# Side-chain substitutions in a minibinder against an alphaproteobacterial kinase

The target is a kinase from Alphaproteobacteria, possibly one domain of a larger protein.

Target sequence: MKTLIAFAGLPGTGKSTIARALSAKTGAVYLRVDEIETIMLAHAPDRDIGSESYEILAALATSNLALGHTVITDCVNPWALTREMFAEAAARADARFLGVEIICSDPAIHRLRVEERPIDIPGWKKPTWQDVIARDYAGWSIADIRIDTAGSSVEQAVSQIISNL

The site spans the target's Asp48 to Glu55, Pro78 to Arg92 and Arg135 to Ile142, mixing helices with loops and acidic side chains with hydrophobic ones. The binder is a helical protein of 75 residues.

Starting binder: PSRRLRRFVERLSLRRLIRLFFRYAGLFEEAARRFRASGGELDPEVFASQARQFEDFLELFEAQLPRHLAEARRR

All structures and binding changes here are computational predictions, with nothing measured. Each mutant is built on and compared with the baseline, the best design so far.

## L5F

The binder's Leu5, in helix 1, rests against the target's Trp79. With L5F, the binder is predicted to grip the target less well, so the starting design remains the baseline. Phe5 reaches the target's Leu81 as well, but helix 3 loses contact with the target's Ser141 and Ala138. The larger ring may shift how the binder sits.

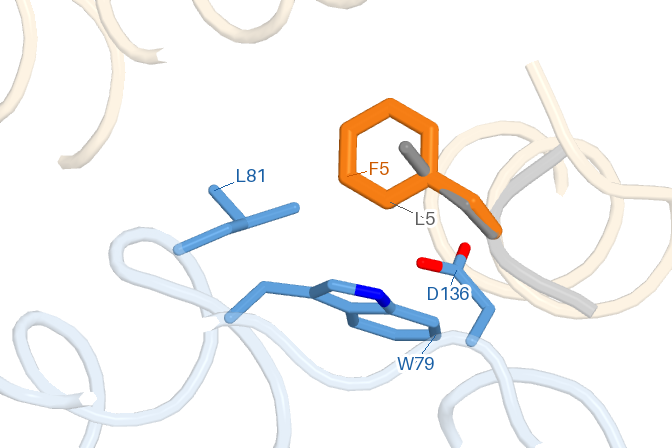
L5F near the target's Trp79, Leu81 and Asp136, with the old side chain gray, the new one orange and target residues blue. Dashes in these pictures mark polar contacts in a single prediction; the text follows the consensus of the predictions, so the two can differ.

## R7H+R11K+R16M

The binder's Arg7 and Arg11 (helix 1) and Arg16 (helix 2) form salt bridges with the target's Asp48, Glu52 and Glu88, respectively. The triple mutant is a comparable predicted hit to the baseline and is not kept. Those bridges go, but His7 hydrogen-bonds to Asp48, the Lys11 backbone bonds to the target's Ser51, and Met16 meets the target's Glu55 and Met85. These contacts may offset the lost charge pairs.

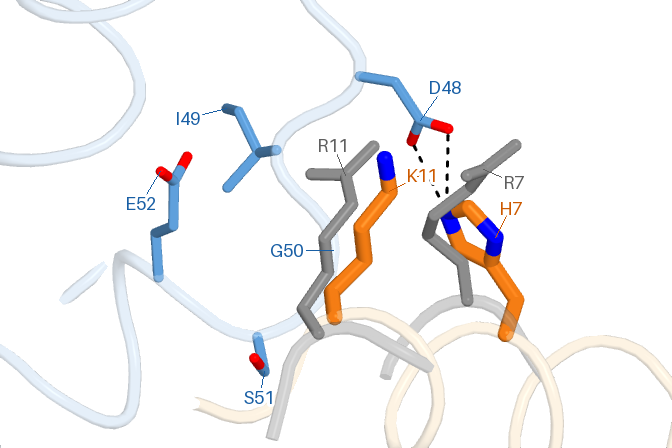
R11K and R7H beside the target's Asp48 to Glu52.

## R23S+Y24K

In helix 2, the binder's Arg23 pairs with the target's Glu84, while Tyr24 covers the target's Ala80 and Leu81. Provided both substitutions are present, the binder's hold is expected to loosen sharply, and the mutant is dropped. No reliable bound arrangement emerges, so any explanation is tentative. Serine is too short to replace the salt bridge, and lysine would bring charge to a nonpolar patch.

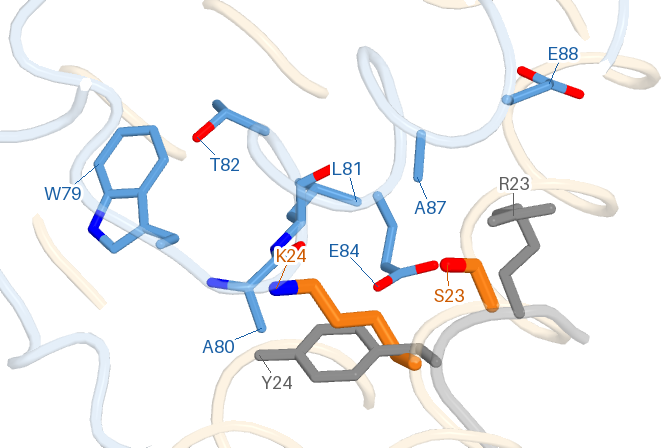
R23S and Y24K laid onto the earlier design's pose, near the target's Ala80, Leu81 and Glu84.

## R3K+Q53V

The binder's Arg3, in helix 1, bridges to the target's Asp48. Its Gln53, in helix 3, hydrogen-bonds to the backbone of the target's Ala80 and touches Ala138. Following R3K+Q53V, the binder is predicted to bind much less tightly, so neither is kept. Lys3 finds no stable partner despite its charge, and Val53, whose side chain cannot hydrogen-bond, only grazes Ala80. Either loss could be responsible.

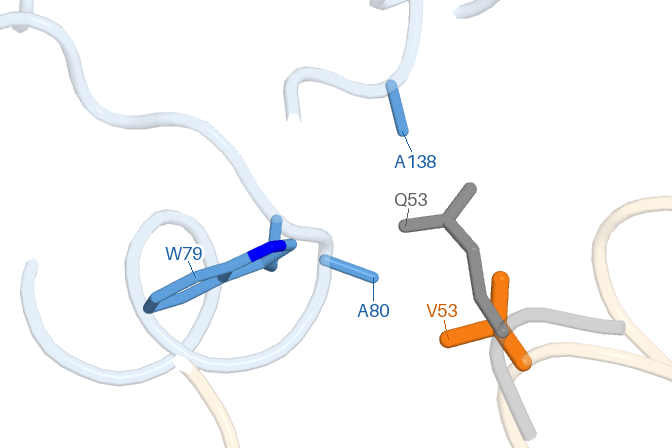
Q53V beside the target's Trp79, Ala80 and Ala138.

## F8Y+R23V+L27Q

The binder's Phe8, in helix 1, sits in a pocket lined by the target's Gly50, Ser51, Tyr54, Trp79, Leu81, Thr82 and Met85. Its Arg23 and Leu27 both touch the target's Glu84. When these substitutions are introduced, the modelled complex is weaker, and the baseline stays. Tyr8 bonds to the Gly50 backbone but loses Met85, Val23 cannot form the Glu84 salt bridge, and Gln27 moves to the target's Ile142. The ring still occupies the pocket, so the cost may lie partly in helix 2.

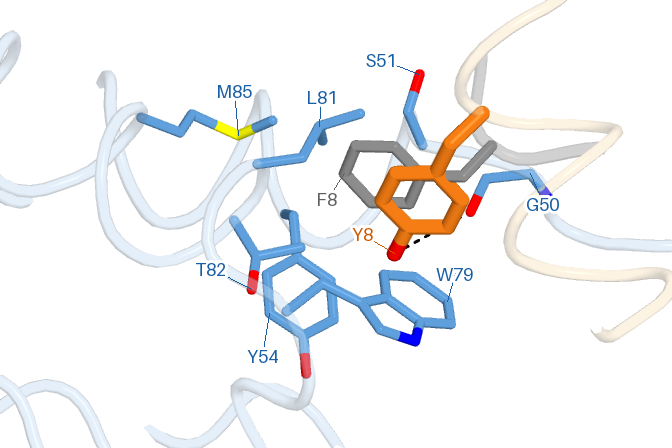
F8Y among the target's Gly50, Tyr54, Trp79, Leu81 and Met85.

## A31S

The binder's Ala31, in helix 2, has no lasting contact with the target. With A31S, the binder is predicted to grip better, and this becomes the baseline. Ser31 makes no lasting contact here either, so the effect looks indirect. The binder's Leu27 now reaches the target's Ile142 and its Gln50 bonds to Ser141, while a few other contacts disappear. A small repositioning along that target loop is plausible.

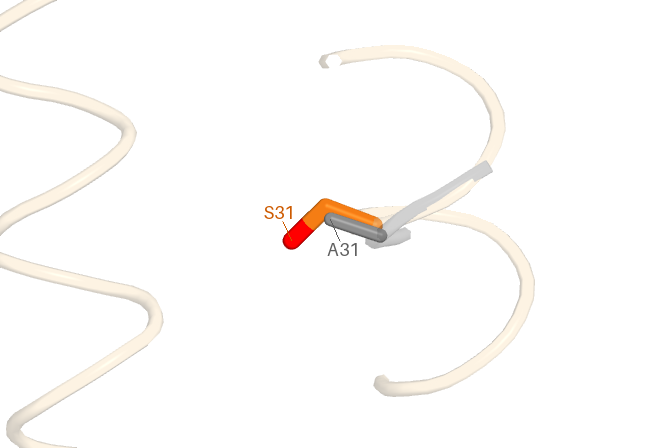
A31S, with no target residue close enough to be drawn.

## F8S+F57I

The binder's Phe8 fills the pocket by the target's Tyr54 and Trp79, and its Phe57, in helix 3, leans on the target's Leu81. The binder with F8S+F57I is a far weaker predicted hit and is discarded. Ser8 manages only a hydrogen bond to the target's Ser51 backbone, and Ile57 has no consistent contact. Emptying a largely hydrophobic pocket is probably the main cost.

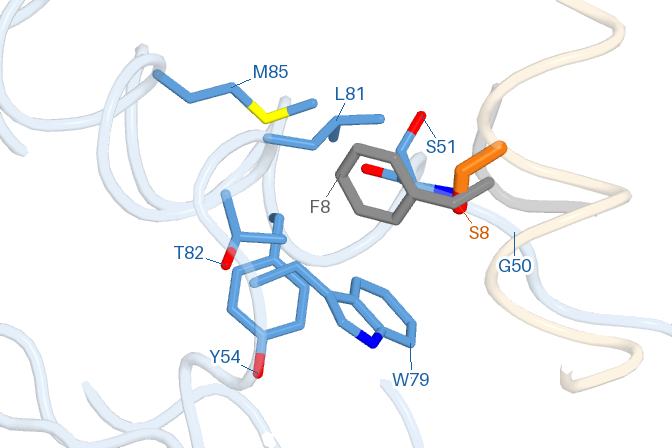
F8S among the target's Ser51, Tyr54, Trp79 and Leu81.

## F8L+L20E+F57L

The binder's Phe8, Leu20 (helix 2) and Phe57 all converge on the target's Leu81, with Phe8 and Leu20 also touching Met85. Provided all three are replaced this way, the predicted hold loosens greatly, so the baseline stands. Leu8 retains only the target's Ser51 and Trp79, Leu57 loses contact, and Glu20 lands near the target's Glu88. An underfilled pocket and repulsion between acids probably both contribute.

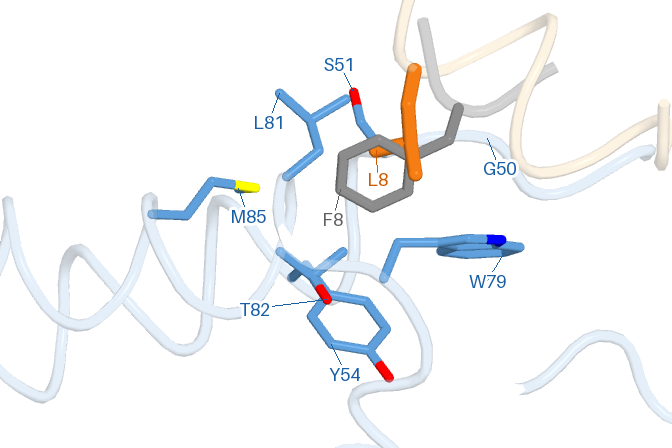
F8L among the target's Ser51, Tyr54, Trp79 and Met85.

## R3H+R11W+F57M

The binder's Arg3 and Arg11 pair with the target's Asp48 and Glu52, and its Phe57 touches the target's Leu81. Following these substitutions, the binder is expected to bind far less tightly, and they are set aside. His3 has no regular partner, Trp11 lies along the target's Ile49 to Glu52 without a salt bridge, and Met57 merely brushes Ala80 and Leu81. The tryptophan's bulk apparently cannot make up for the combined losses.

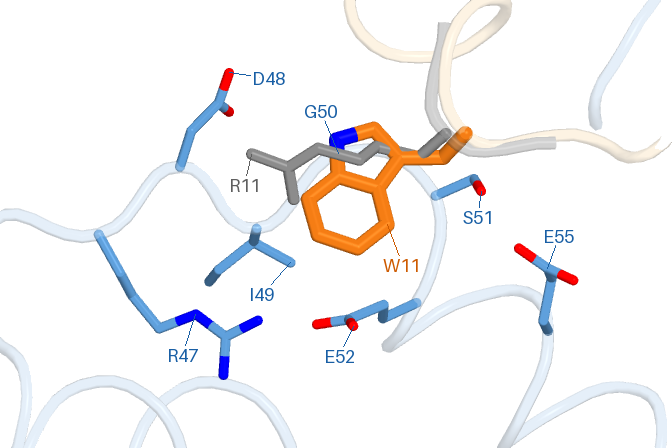
R11W along the target's Asp48 to Glu52.

## R3L+L12M+R16A

The binder's Arg3 pairs with the target's Asp48, and its loop residue Leu12 touches the target's Ser51 and Glu55. Arg16 is only marginally engaged in this baseline. When R3L+L12M+R16A is introduced, the computed complex is much weaker, and the mutant is dropped. Leu3 and Ala16 make no dependable contact, and Met12 makes little. Every mutant replacing Arg3 so far has fared badly, though none changes it alone.

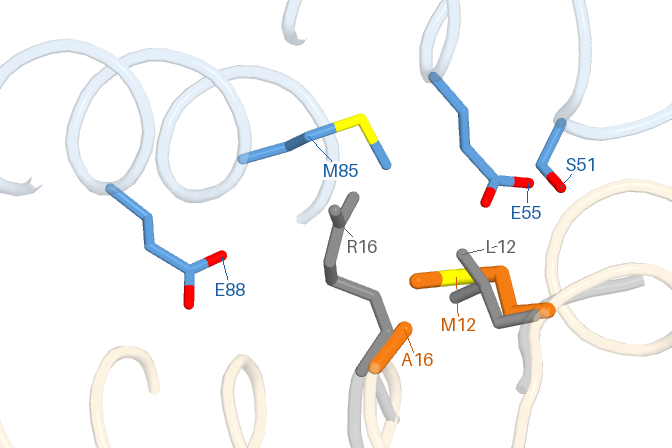
L12M and R16A near the target's Ser51, Glu55, Met85 and Glu88.

## Y24V+Q50E

The binder's Tyr24 touches the target's Ala80, and its Gln50, in helix 3, hydrogen-bonds to the target's Ser141. With Y24V+Q50E, the binder is predicted to grip better, and both join A31S in the baseline. Val24 keeps the Ala80 contact, while Glu50 bonds to both the side chain and backbone of Ser141. The binder's Val46 and Ser49 also settle against that loop. A carboxylate suits hydroxyl and backbone NH donors, but the smaller Val24 could share the credit.

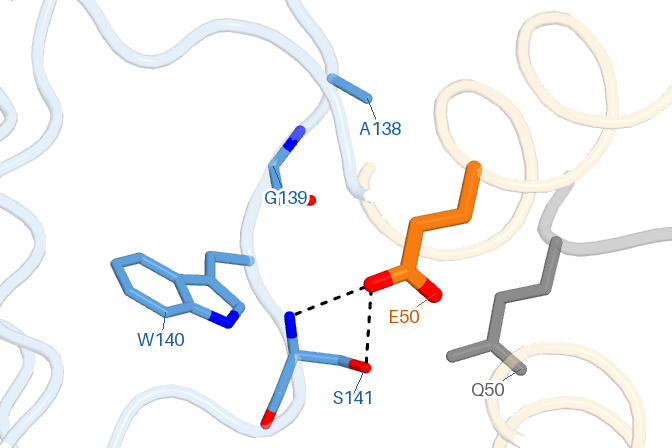
Q50E beside the target's Ala138 to Ser141.

## F8W+L27M+E50D

The binder's Phe8 occupies the pocket, Leu27 touches the target's Glu84 and Ile142, and Glu50 holds the target's Ser141. The binder with all three substitutions is a much weaker predicted hit and is not kept. Trp8 retains most pocket contacts but loses the target's Gly50, Met27 trades Glu84 for Ala80, and Asp50 misses the Ser141 backbone. Tryptophan may be too bulky and aspartate too short, although these modest contact changes do not fully explain the drop.

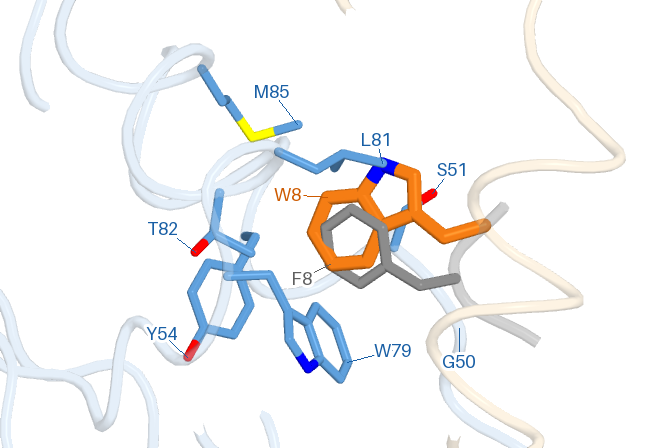
F8W among the target's Gly50, Tyr54, Trp79, Leu81 and Met85.

## R11G+D43E

The binder's Arg11 pairs with the target's Glu52 and bonds to the Asp48 backbone, while its loop residue Asp43 pairs with the target's Arg146. Provided R11G+D43E is present, the predicted hold stays about the same, leaving the baseline unchanged. Glu43 preserves its salt bridge, Gly11 contributes little contact, and the binder's Arg7 takes over the Asp48 backbone bond. Arg11 therefore seems dispensable here.

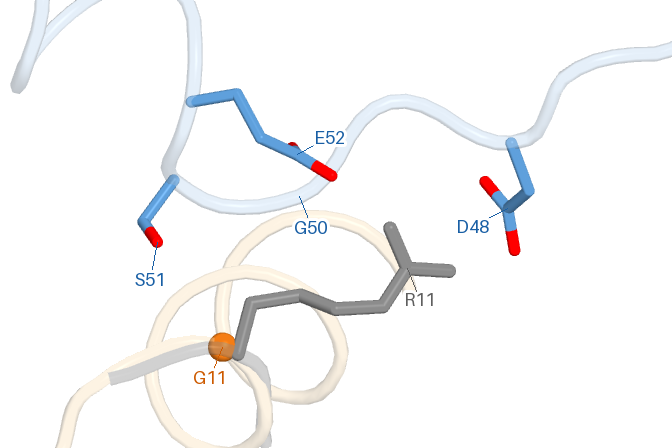
R11G near the target's Asp48, Ser51 and Glu52.

## R7K+F8T+E50L

The binder's Arg7 pairs with the target's Asp48, Phe8 fills the pocket, and Glu50 bonds to the target's Ser141. Following these substitutions, the binder is predicted to bind less tightly, and none is kept. Lys7 preserves the salt bridge, but Thr8 touches only the target's Ser51 and Leu50 disengages. The lost ring and lost hydrogen bonds are the likelier causes.

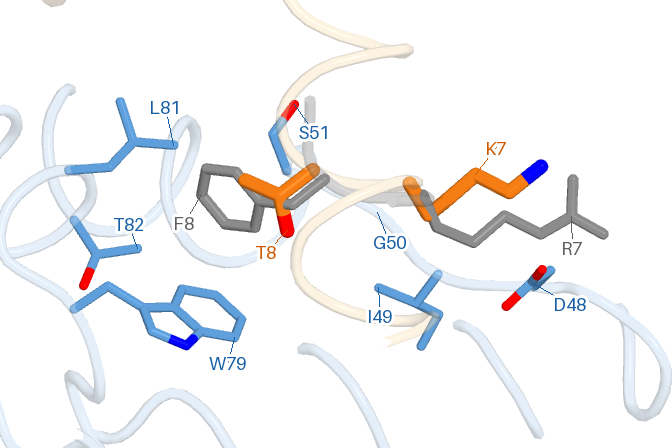
F8T and R7K near the target's Asp48, Ser51, Trp79 and Leu81.

## L12M+Q53D

The binder's Leu12 touches the target's Ser51. Its Gln53 bonds to the target's Pro78 backbone and lies against Trp79 and Ala138. When L12M+Q53D is introduced, the modelled complex is about as tight, so the baseline stays. Met12 shifts to the target's Leu81 and Met85, while Asp53 finds the Ala80 backbone instead. Unlike the earlier valine, aspartate preserves a backbone hydrogen bond, which may be why it is tolerated.

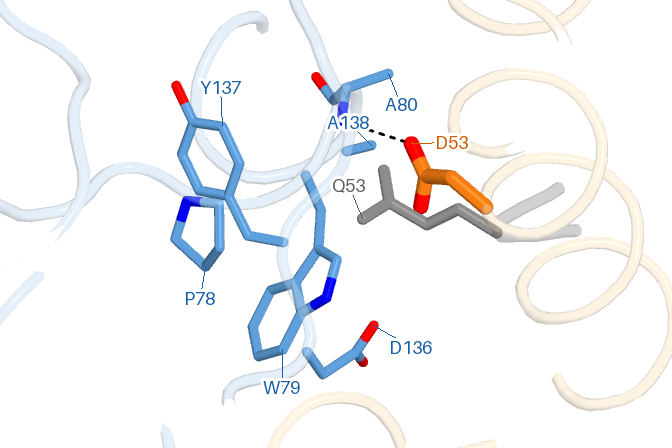
Q53D beside the target's Pro78, Trp79, Ala80 and Ala138.

## R4E+F57L

The binder's Arg4, in helix 1, lies against the target's Trp79 and the similarly charged Arg135, and its Phe57 touches the target's Leu81. With R4E+F57L, the predicted grip is about the same, and neither is adopted. Glu4 forms a salt bridge with Arg135, and Leu57 keeps Leu81. The new charge pair brings no net gain, perhaps because it is exposed to water or offset by the smaller Leu57.

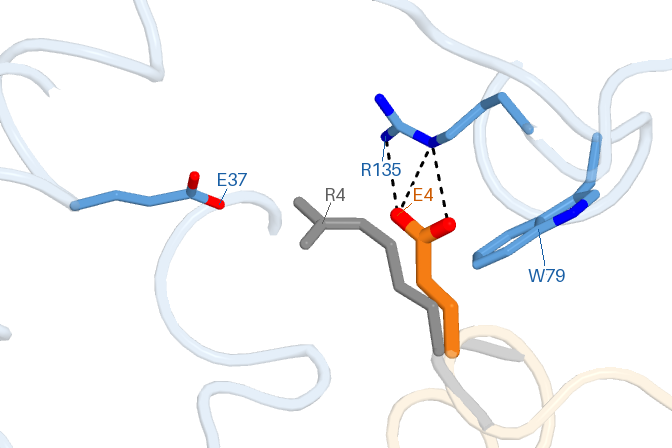
R4E near the target's Glu37, Trp79 and Arg135.

## L5F on A31S+Y24V+Q50E

The binder's Leu5 still rests against the target's Trp79. The binder with L5F is now a comparable predicted hit, and the baseline is retained. Phe5 again adds the target's Leu81, while the binder's Arg4 moves from the target's Arg135 to the Ile49 and Gly50 backbone. This time helix 3 keeps its contacts, which may explain why the earlier penalty is gone.

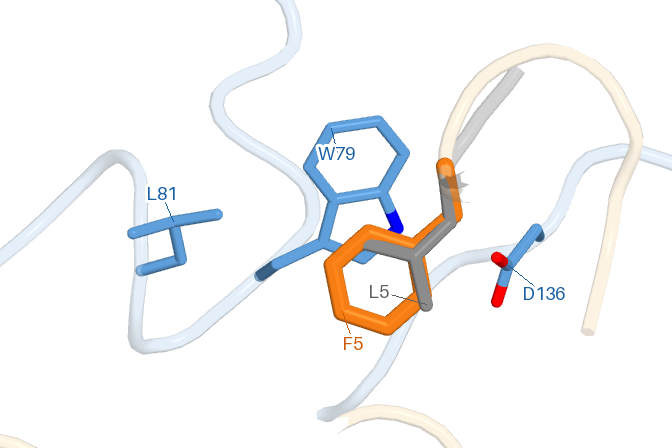
L5F near the target's Trp79, Leu81 and Asp136.

## L5F+L27A+A63E

The binder's Leu5 touches the target's Trp79, Leu27 touches the target's Glu84 and Ile142, and Ala63, in helix 3, has no steady partner. Provided all three substitutions are present, the hold is predicted to tighten, making this the baseline. Phe5 spans Trp79 and Leu81, Ala27 keeps only Glu84, and Glu63 stays unengaged. Since L5F alone makes no difference on this background, the gain probably needs L27A, A63E or both. The contacts do not show why.

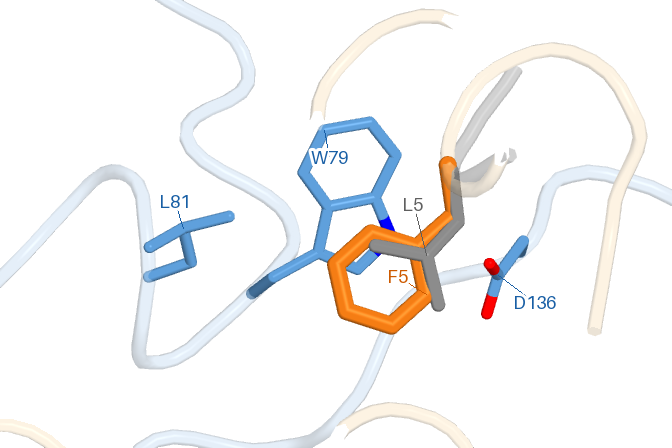
L5F, from the triple mutant, beside the target's Trp79, Leu81 and Asp136.

## E50R

The binder's Glu50 lies against the target's Gly139 and bonds to the side chain and backbone of Ser141. Following E50R, the binder is expected to bind less tightly, so glutamate stays. Arg50 retains only the side-chain bond, and the binder's Arg4 loses its links to the target's Glu37, Ile49 and Gly50. Arginine's side chain is a poor partner for a backbone NH, which plausibly weakens this anchor.

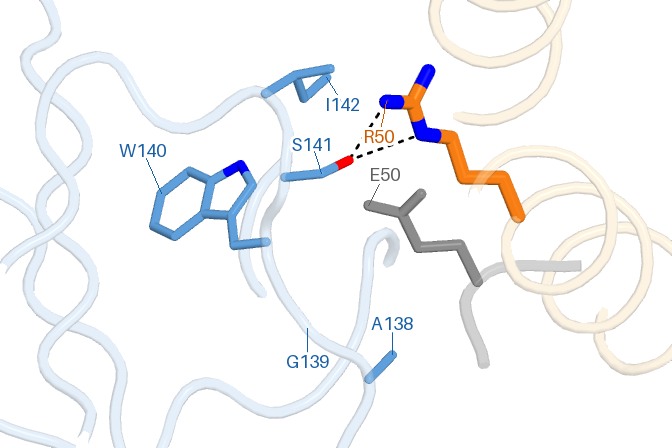
E50R beside the target's Ala138 to Ile142.

## What this target wants from a binder

The best design carries L5F+Y24V+L27A+A31S+Q50E+A63E. It is predicted to bind far better than the start, with a confidently modelled interface.

Final binder: PSRRFRRFVERLSLRRLIRLFFRVAGAFEESARRFRASGGELDPEVFASEARQFEDFLELFEEQLPRHLAEARRR

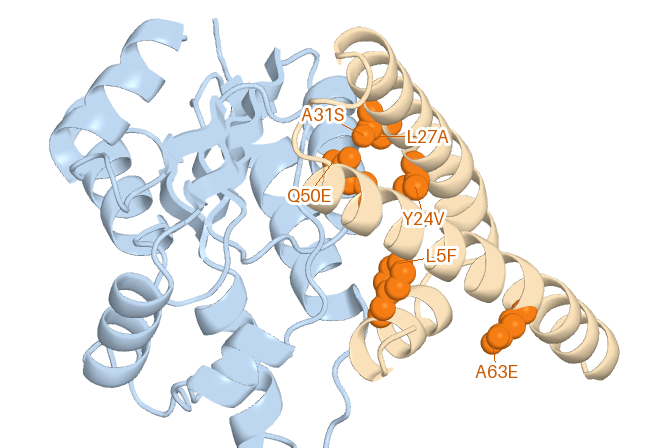
The final complex, with the target pale blue, the binder pale orange and side chains that differ from the start as orange spheres.

The predictions favor a hydrophobic center, with the binder's Phe8 in the pocket by the target's Tyr54, Trp79 and Met85, and its Phe5, Leu20, Val24 and Phe57 around the target's Leu81. Every mutant replacing Phe8 fares worse, though all carry other substitutions. Leucine appears acceptable at binder position 57.

Around that center, the predictions favor keeping the binder's Arg3 and Arg23 opposite the target's Asp48 and Glu84, again on evidence from combined substitutions. Binder positions 4, 7, 11 and 12 look more forgiving. Helix 3 does best with Glu50 reaching the target's Ser141 backbone and a hydrogen-bonding side chain at position 53. Serine is favored at binder position 31, where it also bonds to Ser141 in the final complex, while Ala27 and Glu63 are supported only as part of a combination.

The predictions argue against shrinking or enlarging the binder's Phe8, putting charge at its positions 20 or 24 over the hydrophobic patch, and replacing its Glu50 with a side chain that cannot reach and bond to the target's backbone.